A nanobody against a P27 family phage terminase small subunit

The binder covered a mostly helical surface of the P27 family phage terminase small subunit from Coriobacteriia, where nonpolar side chains lay among acidic and basic ones. All structures and binding outcomes described here were computed, and none has been tested by experiment.

Target sequence: MPPTKPPGIARDAFKSAKWDELTQGRNFTMSDMPVLALLVQWYAVVQRCIDDMSDAGGQVAYQNDMGDLKALPQIGIMKQASAEIRQLNKQLGINDEAGRRPPLAARPSSSPS

Starting nanobody (VHH) sequence: EVQLVESGGGLVQAGGSLRLSCAASGFTSSHYLMTWYRQAPGKEREWVAAITSSGSTKYADSVKGRFTISRDNSKNTVYLQMNSLKPEDTAVYYCNVLLLTSSGNLENYWGQGTQVTVSS

In silico complex, binder last:
């Protein structure tokens, strides 16, 4: 049985889809739900920044004399969101390649802890 | 290793068409901004078109109505369809991706560039 989405997440198509993606094949406890909700909100911040950079003035970034992209304000926000997402992934046991929280059917008897 | 591979450049007469591809390998991401830039000799690099992971697109005024950026069902590949090409479109075209990895890392990559030459 999948965990119940908070109303603010359920009403937003992007957040709802991200919640489903994060919870599919994973078994979260009730104590994970506020952290999972916050993780979804940070992903929404990233997506908003990506879309805003695409729309704002027609440019994503400009390049300085050294070939580096100069940061738009959204880049700073995305860097913070990236840091928060990594922290929350660690708290939830989500791994970028294999997942540290395997599907319930494959887990040993150590849940909950 | 993450790599961006551009292809599809070449020599074409004015009024012709080319389709550029930018294939990213070494990662999977659902959160990205893919941008095409171009640089003609002696000029500054300028952005051309952008597409986001949500499907939003944006174009520079100089290419609106002639160029179309798109993403196909094979993940991590973005196209730039260039129609009604003009000599002023002659440049090296670069793709750039800004992405958030599944682990939450924010990463930025450039391709090597592909030459587009439009003869008058």
């Amino acid at each position: 049985m999948p965990p119940t989405k908070p109303p603010g997440i359920a009403r937003d198509a992007f957040k709802s889809a991200k919640w489903d993606e994060l919870t599919q094949g994973r078994n979260f406890t009730m104590s994970d739900m506020p952290v999972l909700a916050l993780l979804v909100q940070w992903y929404a911040v990233v997506q908003r920044c990506i879309d805003d950079m695409s729309d704002a003035g027609g440019q994503v970034a400009y390049q300085n004399d050294m070939g580096d992209l100069k940061a738009l304000p959204q880049i700073g926000i995305m860097k913070q969101a990236s840091a928060e997402i990594r922290q929350l992934n660690k708290q939830l046991g989500i791994n970028d390649e294999a997942g540290r929280r395997p599907p319930l059917a494959a887990r040993p008897s150590s849940s909950p802890s | 290793e993450v790599q961006l591979v551009e292809s599809g450049g070449g020599l074409v007469q004015a009024g012709g068409s080319l389709r550029l591809s930018c294939a990213a390998s070494g990662f999977t991401s659902s959160h990205y901004l893919m941008t095409w830039y171009r640089q003609a000799p002696g000029k500054e690099r300028e952005w051309v078109a952008a597409i986001t992971s949500s499907g939003s697109t944006k174009y520079a005024d100089s290419v609106k109505g002639r160029f179309t950026i798109s993403r196909d069902n094979s993940k991590n590949t973005v196209y730039l369809q260039m129609n009604s090409l003009k000599p002023e479109d002659t440049a090296v075209y670069y793709c750039n991706v800004l992405l958030l990895t599944s682990s939450g890392n924010l990463e930025n990559y450039w391709g090597q560039g592909t030459q587009v030459t439009v003869s008058s």

Residues are numbered sequentially along each chain, not by an antibody scheme. At the start, the binder's CDR1 reached target F14, K18 and Y43, CDR2 lay around target Q47 and D51, and CDR3 extended across target V46, M78 and S82. Each trial mutated the best binder so far, called the working design.

Trial 1. A50->G and S103->G removed two small side chains. Binder A50 in CDR2 had grazed target S54, and S103 in CDR3 had hydrogen-bonded to target D96. Predicted affinity was about unchanged, and neither mutation was kept. G50 had no stable contact and G103 only brushed the target, while binder Y37 gained packing on target Y62. The bond to D96 was apparently dispensable or compensated.

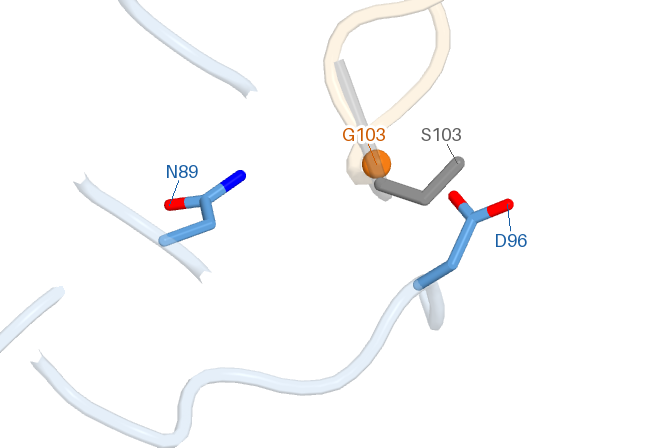
S103->G near target N89 and D96, with the old side chain in gray, the new residue in orange and target residues in blue. Dashes in these pictures mark polar contacts in a single prediction; only those that persist from model to model count as bonds in the text.

Trial 2. T57->I in CDR2 and N105->D in CDR3 replaced residues that had lightly touched target S54 and target S82 and R86, respectively. Together they were predicted to tighten binding, and both were kept. I57 remained marginal, but D105 formed a salt bridge with R86 as binder G104 lost its backbone bond to that arginine. The charge pair was the likelier cause, although it was not tested alone.

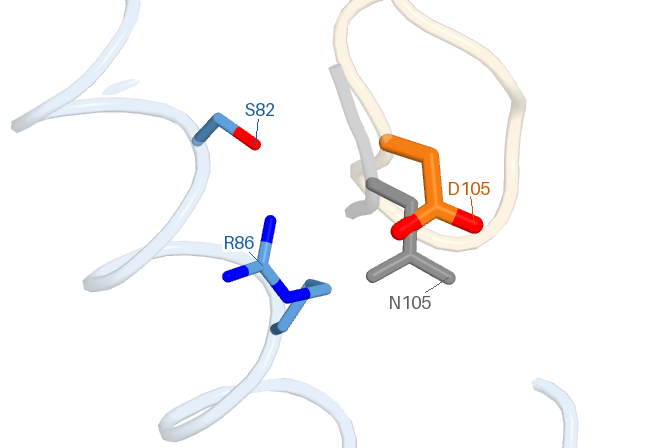
N105->D beside target S82 and R86.

Trial 3. L100->N and G104->T both altered CDR3. Binder L100 had rested on target Y43, V46 and S82, and the G104 backbone had bonded to S82. The variant was predicted to fall far below the working design and was dropped. It could not be placed reliably on the target. An amide may have suited the largely nonpolar patch poorly, or threonine may have crowded the backbone's close approach.

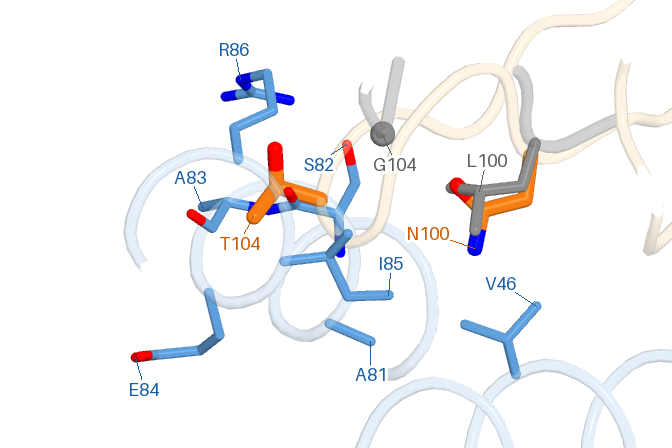
G104->T and L100->N laid onto the earlier pose, near target V46, S82, I85 and R86.

Trial 4. M34->V, S56->I and L98->F changed one residue in each CDR. Binder M34 had made no lasting contact, S56 had skimmed target D51 and S54, and L98 had leaned on target M78. Predicted affinity improved, and all three entered the working design. V34 stayed out of contact, I56 packed against D51, and F98 spread over target M53, I75 and M78. Binder K58 also gained a salt bridge to target D55. The aromatic ring plausibly covered the hydrophobic patch better, but its share of the gain was not isolated.

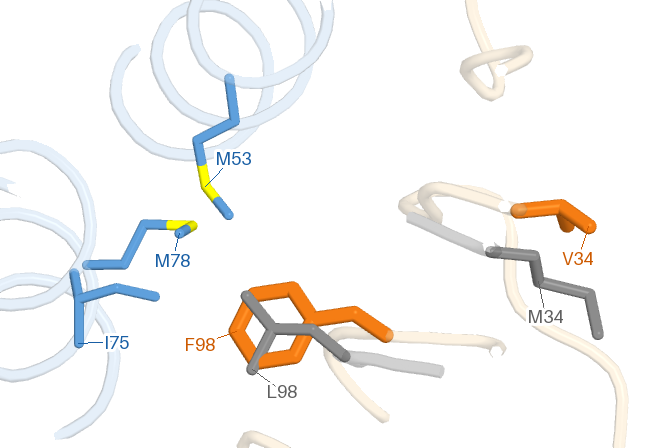
L98->F and M34->V, shown with target M53, I75 and M78.

Trial 5. Y32->F, I56->V and L106->G each trimmed a side chain. Binder Y32 had grazed target I50, I56 had contacted D51, and L106 in CDR3 had covered target M78, K79 and S82. The mutations were predicted to loosen binding and were discarded. F32 and V56 retained their contacts, whereas G106 held none. The binder shifted, moving H31 from target F14, K18 and Y43 toward V46 and I50. Losing the leucine's packing was a plausible cause.

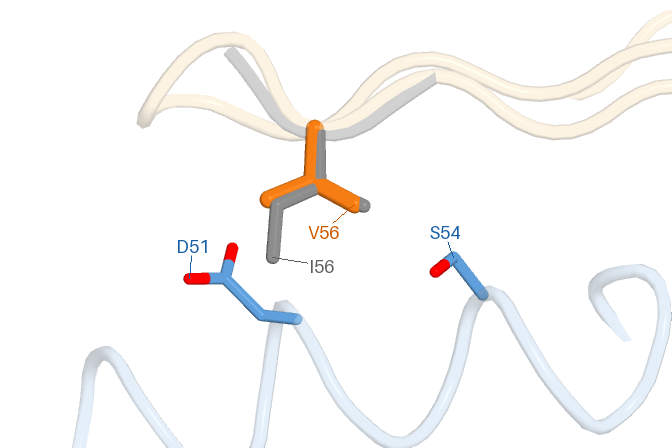
I56->V near target D51 and S54, with the old binder laid onto the new pose.

Trial 6. L100->A shortened the binder leucine that lay against target Y43 and V46. In the prediction, this variant greatly underperformed the working design, which was retained. A100 only just reached V46, and binder L106 lost contact with target S82. This single mutation tied the loss to position 100, where a methyl group was probably too small to cover the nonpolar surface.

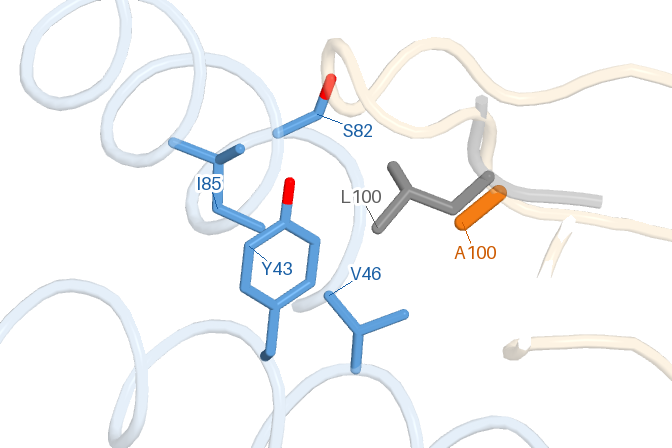
L100->A among target Y43, V46, S82 and I85.

Trial 7. L100->V was paired with D105->I. The binder's leucine had contacted target Y43 and V46, and its aspartate had paired with target R86. Predicted affinity declined, so neither was adopted. The pose moved, V100 held V46 but not Y43, and I105 merely brushed S82 and R86. Shorter reach and the missing salt bridge could each have contributed.

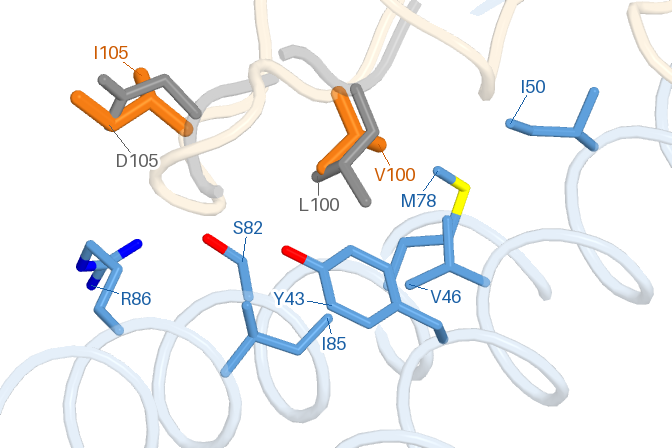
L100->V and D105->I, shown with target Y43, V46, S82 and R86.

Trial 8. I56->M and K58->F altered CDR2. Binder I56 had rested on target D51, while K58 had touched target S54 and formed a salt bridge with D55. The pair was predicted to weaken binding sharply and was rejected. M56 still met D51, and F58 lay against S54 and D55 without a charge to pair. Binder Y37 also lost its bond to the target G58 backbone. An aromatic ring may have been a poor neighbor for the carboxylate.

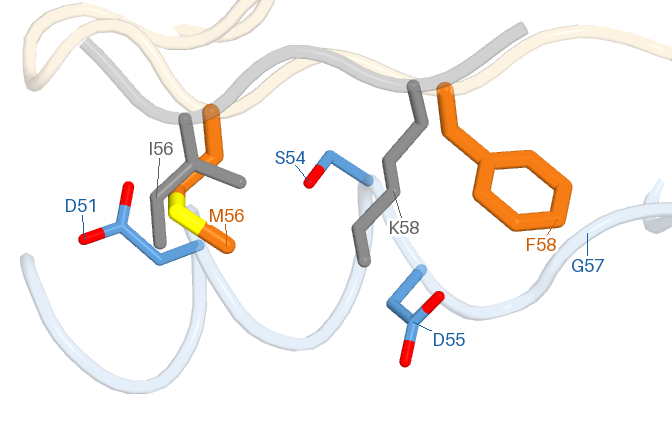
K58->F and I56->M beside target D51, S54 and D55.

Trial 9. S102->Y enlarged a CDR3 residue whose backbone had hydrogen-bonded to target N95. The variant was predicted to perform about like the working design, and serine was retained. Y102 lost that bond and only skimmed target E21, Y43, N89 and N95. The position seemed to offer room for a ring but little to grip.

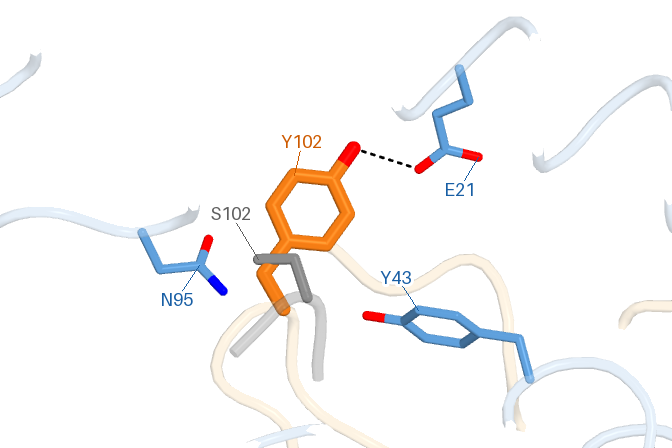
S102->Y near target E21, Y43 and N95.

Trial 10. S53->N and I56->M changed CDR2 residues that had, respectively, hydrogen-bonded to target Q47 and packed on target D51. Predicted affinity hardly moved, and the working design stood. Despite a shift in pose, N53 and M56 preserved those interactions, probably because each kept its predecessor's polar or nonpolar character. The tolerance of M56 here pointed toward K58->F as the likelier liability in trial 8.

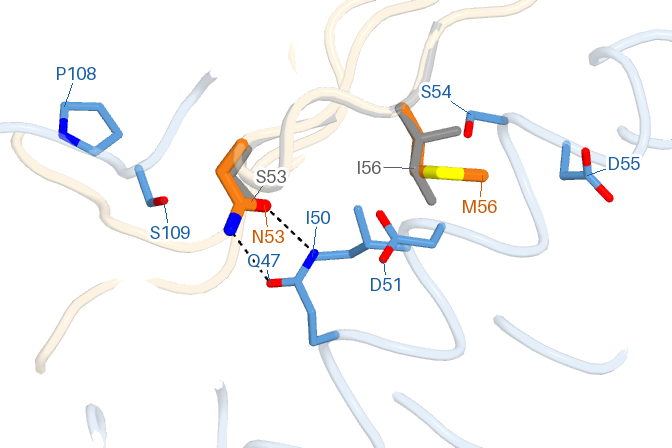
I56->M and S53->N near target Q47, D51 and S54, with the old binder laid onto the new pose.

Trial 11. T52->S removed a methyl group from a CDR2 residue that had touched target I50 and D51 and hydrogen-bonded to D51. The mutation was predicted to strengthen binding and was carried forward. S52 kept those contacts, and both it and binder I56 gained backbone hydrogen bonds with target S54. The smaller residue may have let the loop settle closer. Binder K58 lost its salt bridge to D55, so that pairing was evidently not essential.

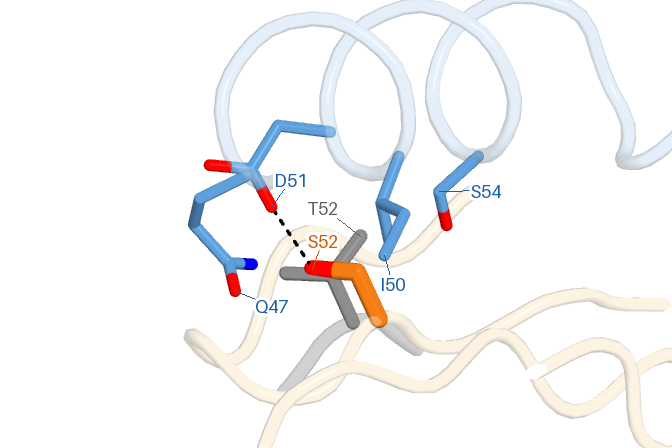
T52->S among target Q47, I50, D51 and S54.

Trial 12. S52->Y and I57->R enlarged two CDR2 residues. Binder S52 had nestled against target I50, D51 and S54, whereas I57 had scarcely reached S54. The variant was predicted to perform much worse than the working design and was set aside. No dependable pose emerged. Tyrosine may have overfilled the space at position 52, although the arginine could not be excluded as a cause.

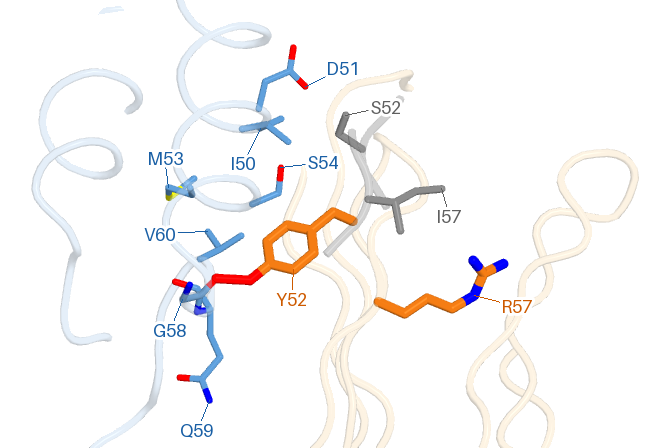
S52->Y and I57->R near target I50, D51, M53 and S54.

Trial 13. S102->E added a negative charge to CDR3, where the serine's backbone now bonded to target N89 and N95. Predicted affinity stayed about level, and the mutation was not kept. E102 made only glancing contact with target Y43 and N89. As with tyrosine, losing the backbone bonding cost little, which suggested a permissive position.

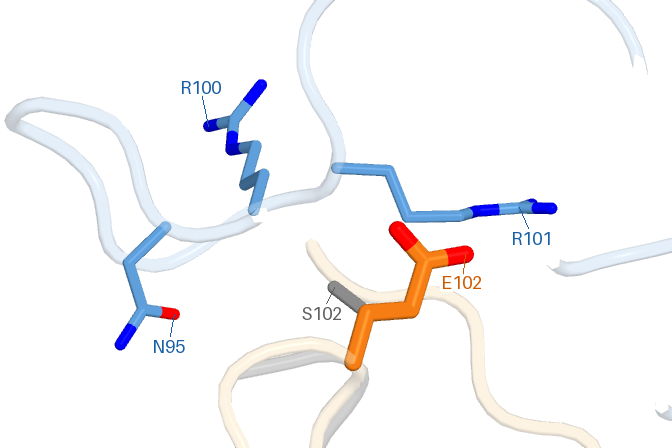
S102->E near target N95, R100 and R101.

Trial 14. H31->T, S52->K and S54->R were combined. Binder H31 in CDR1 had covered target F14, K18 and Y43 and bonded to K18 and Q47, while binder S52 and S54 had both bonded to target D51. The mutations were predicted to loosen binding greatly and were dropped. In a shifted pose, T31 touched V46 and Q47, K52 bonded to the target backbone, and R54 formed a salt bridge with D51. Binder L33 and I56 both left target S54. The new charge pair apparently could not offset the lost histidine contacts and the disturbed CDR2 fit.

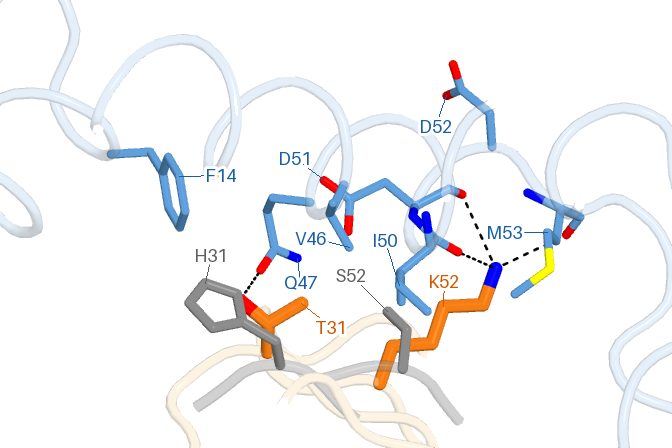
H31->T and S52->K, shown with target F14, V46, Q47, I50 and D51.

Trial 15. S53->A was combined with L100->F. Binder S53 had hydrogen-bonded to target Q47, and L100 had lain on target Y43, V46 and S82. The variant was predicted to trail the working design by a wide margin and was discarded. A53 lost contact, although binder S54 took up a bond to Q47. F100 met V46, S82 and I85 but not Y43, and neighboring CDR3 contacts were lost. The ring may have fitted less well than leucine, but the two mutations were not separated.

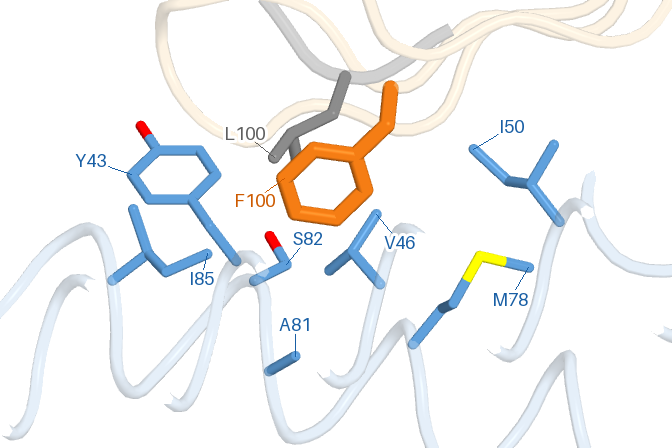
L100->F among target Y43, V46, S82 and I85.

Trial 16. L33->Y in CDR1 accompanied S54->K in CDR2. Binder L33 had rested on target M53 and S54, and binder S54 had bonded to target D51. Predicted affinity fell steeply, and neither was kept. Y33 added contact with target I50, and K54 formed a salt bridge with D51. However, binder S52 lost its packing on I50 and D51, and H31 lost its packing on K18. The larger side chains may have displaced well-seated neighbors.

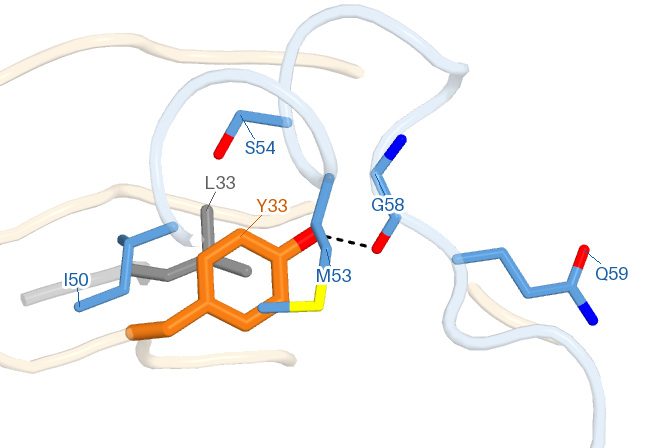
L33->Y beside target I50, M53 and S54.

Trial 17. L106->W enlarged the CDR3 residue lying across target M78, K79 and S82. The mutation was predicted to weaken binding severely and was rejected. The model found no reliable placement for the binder. The rigid indole was probably too bulky for a site that accommodated leucine.

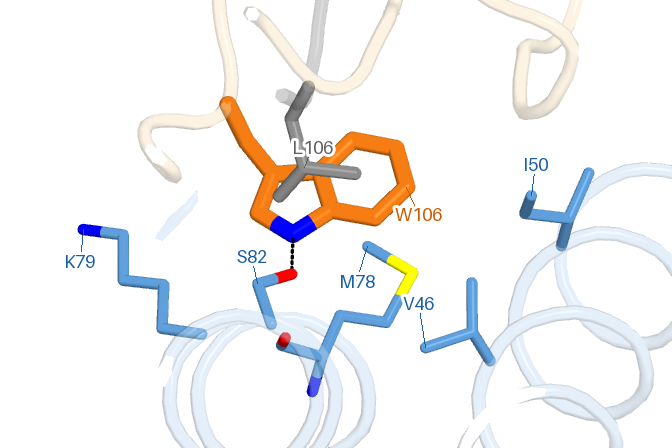
L106->W near target M78, K79 and S82.

Trial 18. S30->M, S102->G and L106->N were made together. Binder S30 in CDR1 had grazed target K18, E21 and Q47, the S102 backbone had bonded to N89 and N95, and L106 had covered M78, K79 and S82. The variant was predicted to fall well short of the working design and was not adopted. Its pose was uncertain. A polar residue at 106 was a plausible culprit, given the other results there, although M30 or a more flexible G102 might have contributed.

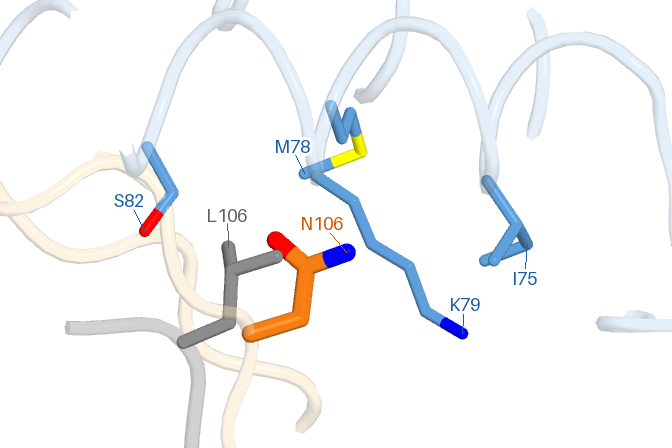
L106->N laid onto the earlier pose, near target I75, M78, K79 and S82.

The best design overall came from trial 11 and carried M34->V, T52->S, S56->I, T57->I, L98->F and N105->D. It was predicted to bind far better than the starting nanobody, with moderate confidence in the modeled interface.

Final sequence: EVQLVESGGGLVQAGGSLRLSCAASGFTSSHYLVTWYRQAPGKEREWVAAISSSGIIKYADSVKGRFTISRDNSKNTVYLQMNSLKPEDTAVYYCNVFLLTSSGDLENYWGQGTQVTVSS

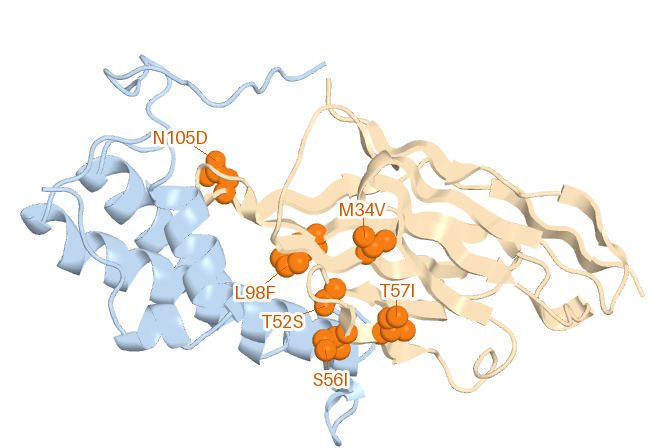
The final complex, with the target in pale blue, the binder in pale orange and side chains that differ from the start as orange spheres.

The predictions favored a hydrophobic CDR3 face of closely matched size. Binder L100 belonged against target Y43 and V46, and L106 against M78, K79 and S82. Every variant that replaced either leucine fared worse, and L100->A and L106->W did so alone. With support only from combined mutations, the predictions also favored an aromatic residue at 98 over target M53, I75 and M78, an acid at 105 facing R86, and glycine at 104.

In CDR2, they favored serine at 52 and small hydrogen-bonding residues at 53 and 54 facing target Q47 and D51, with a nonpolar side chain at 56. Binder H31, L33 and K58 were best left in place, although none was tested alone, while position 102 tolerated a ring or an acid without gain. The changes to avoid were shrinking, enlarging or adding polarity to the two CDR3 leucines, and crowding target D51 with long basic residues, even where these formed a salt bridge.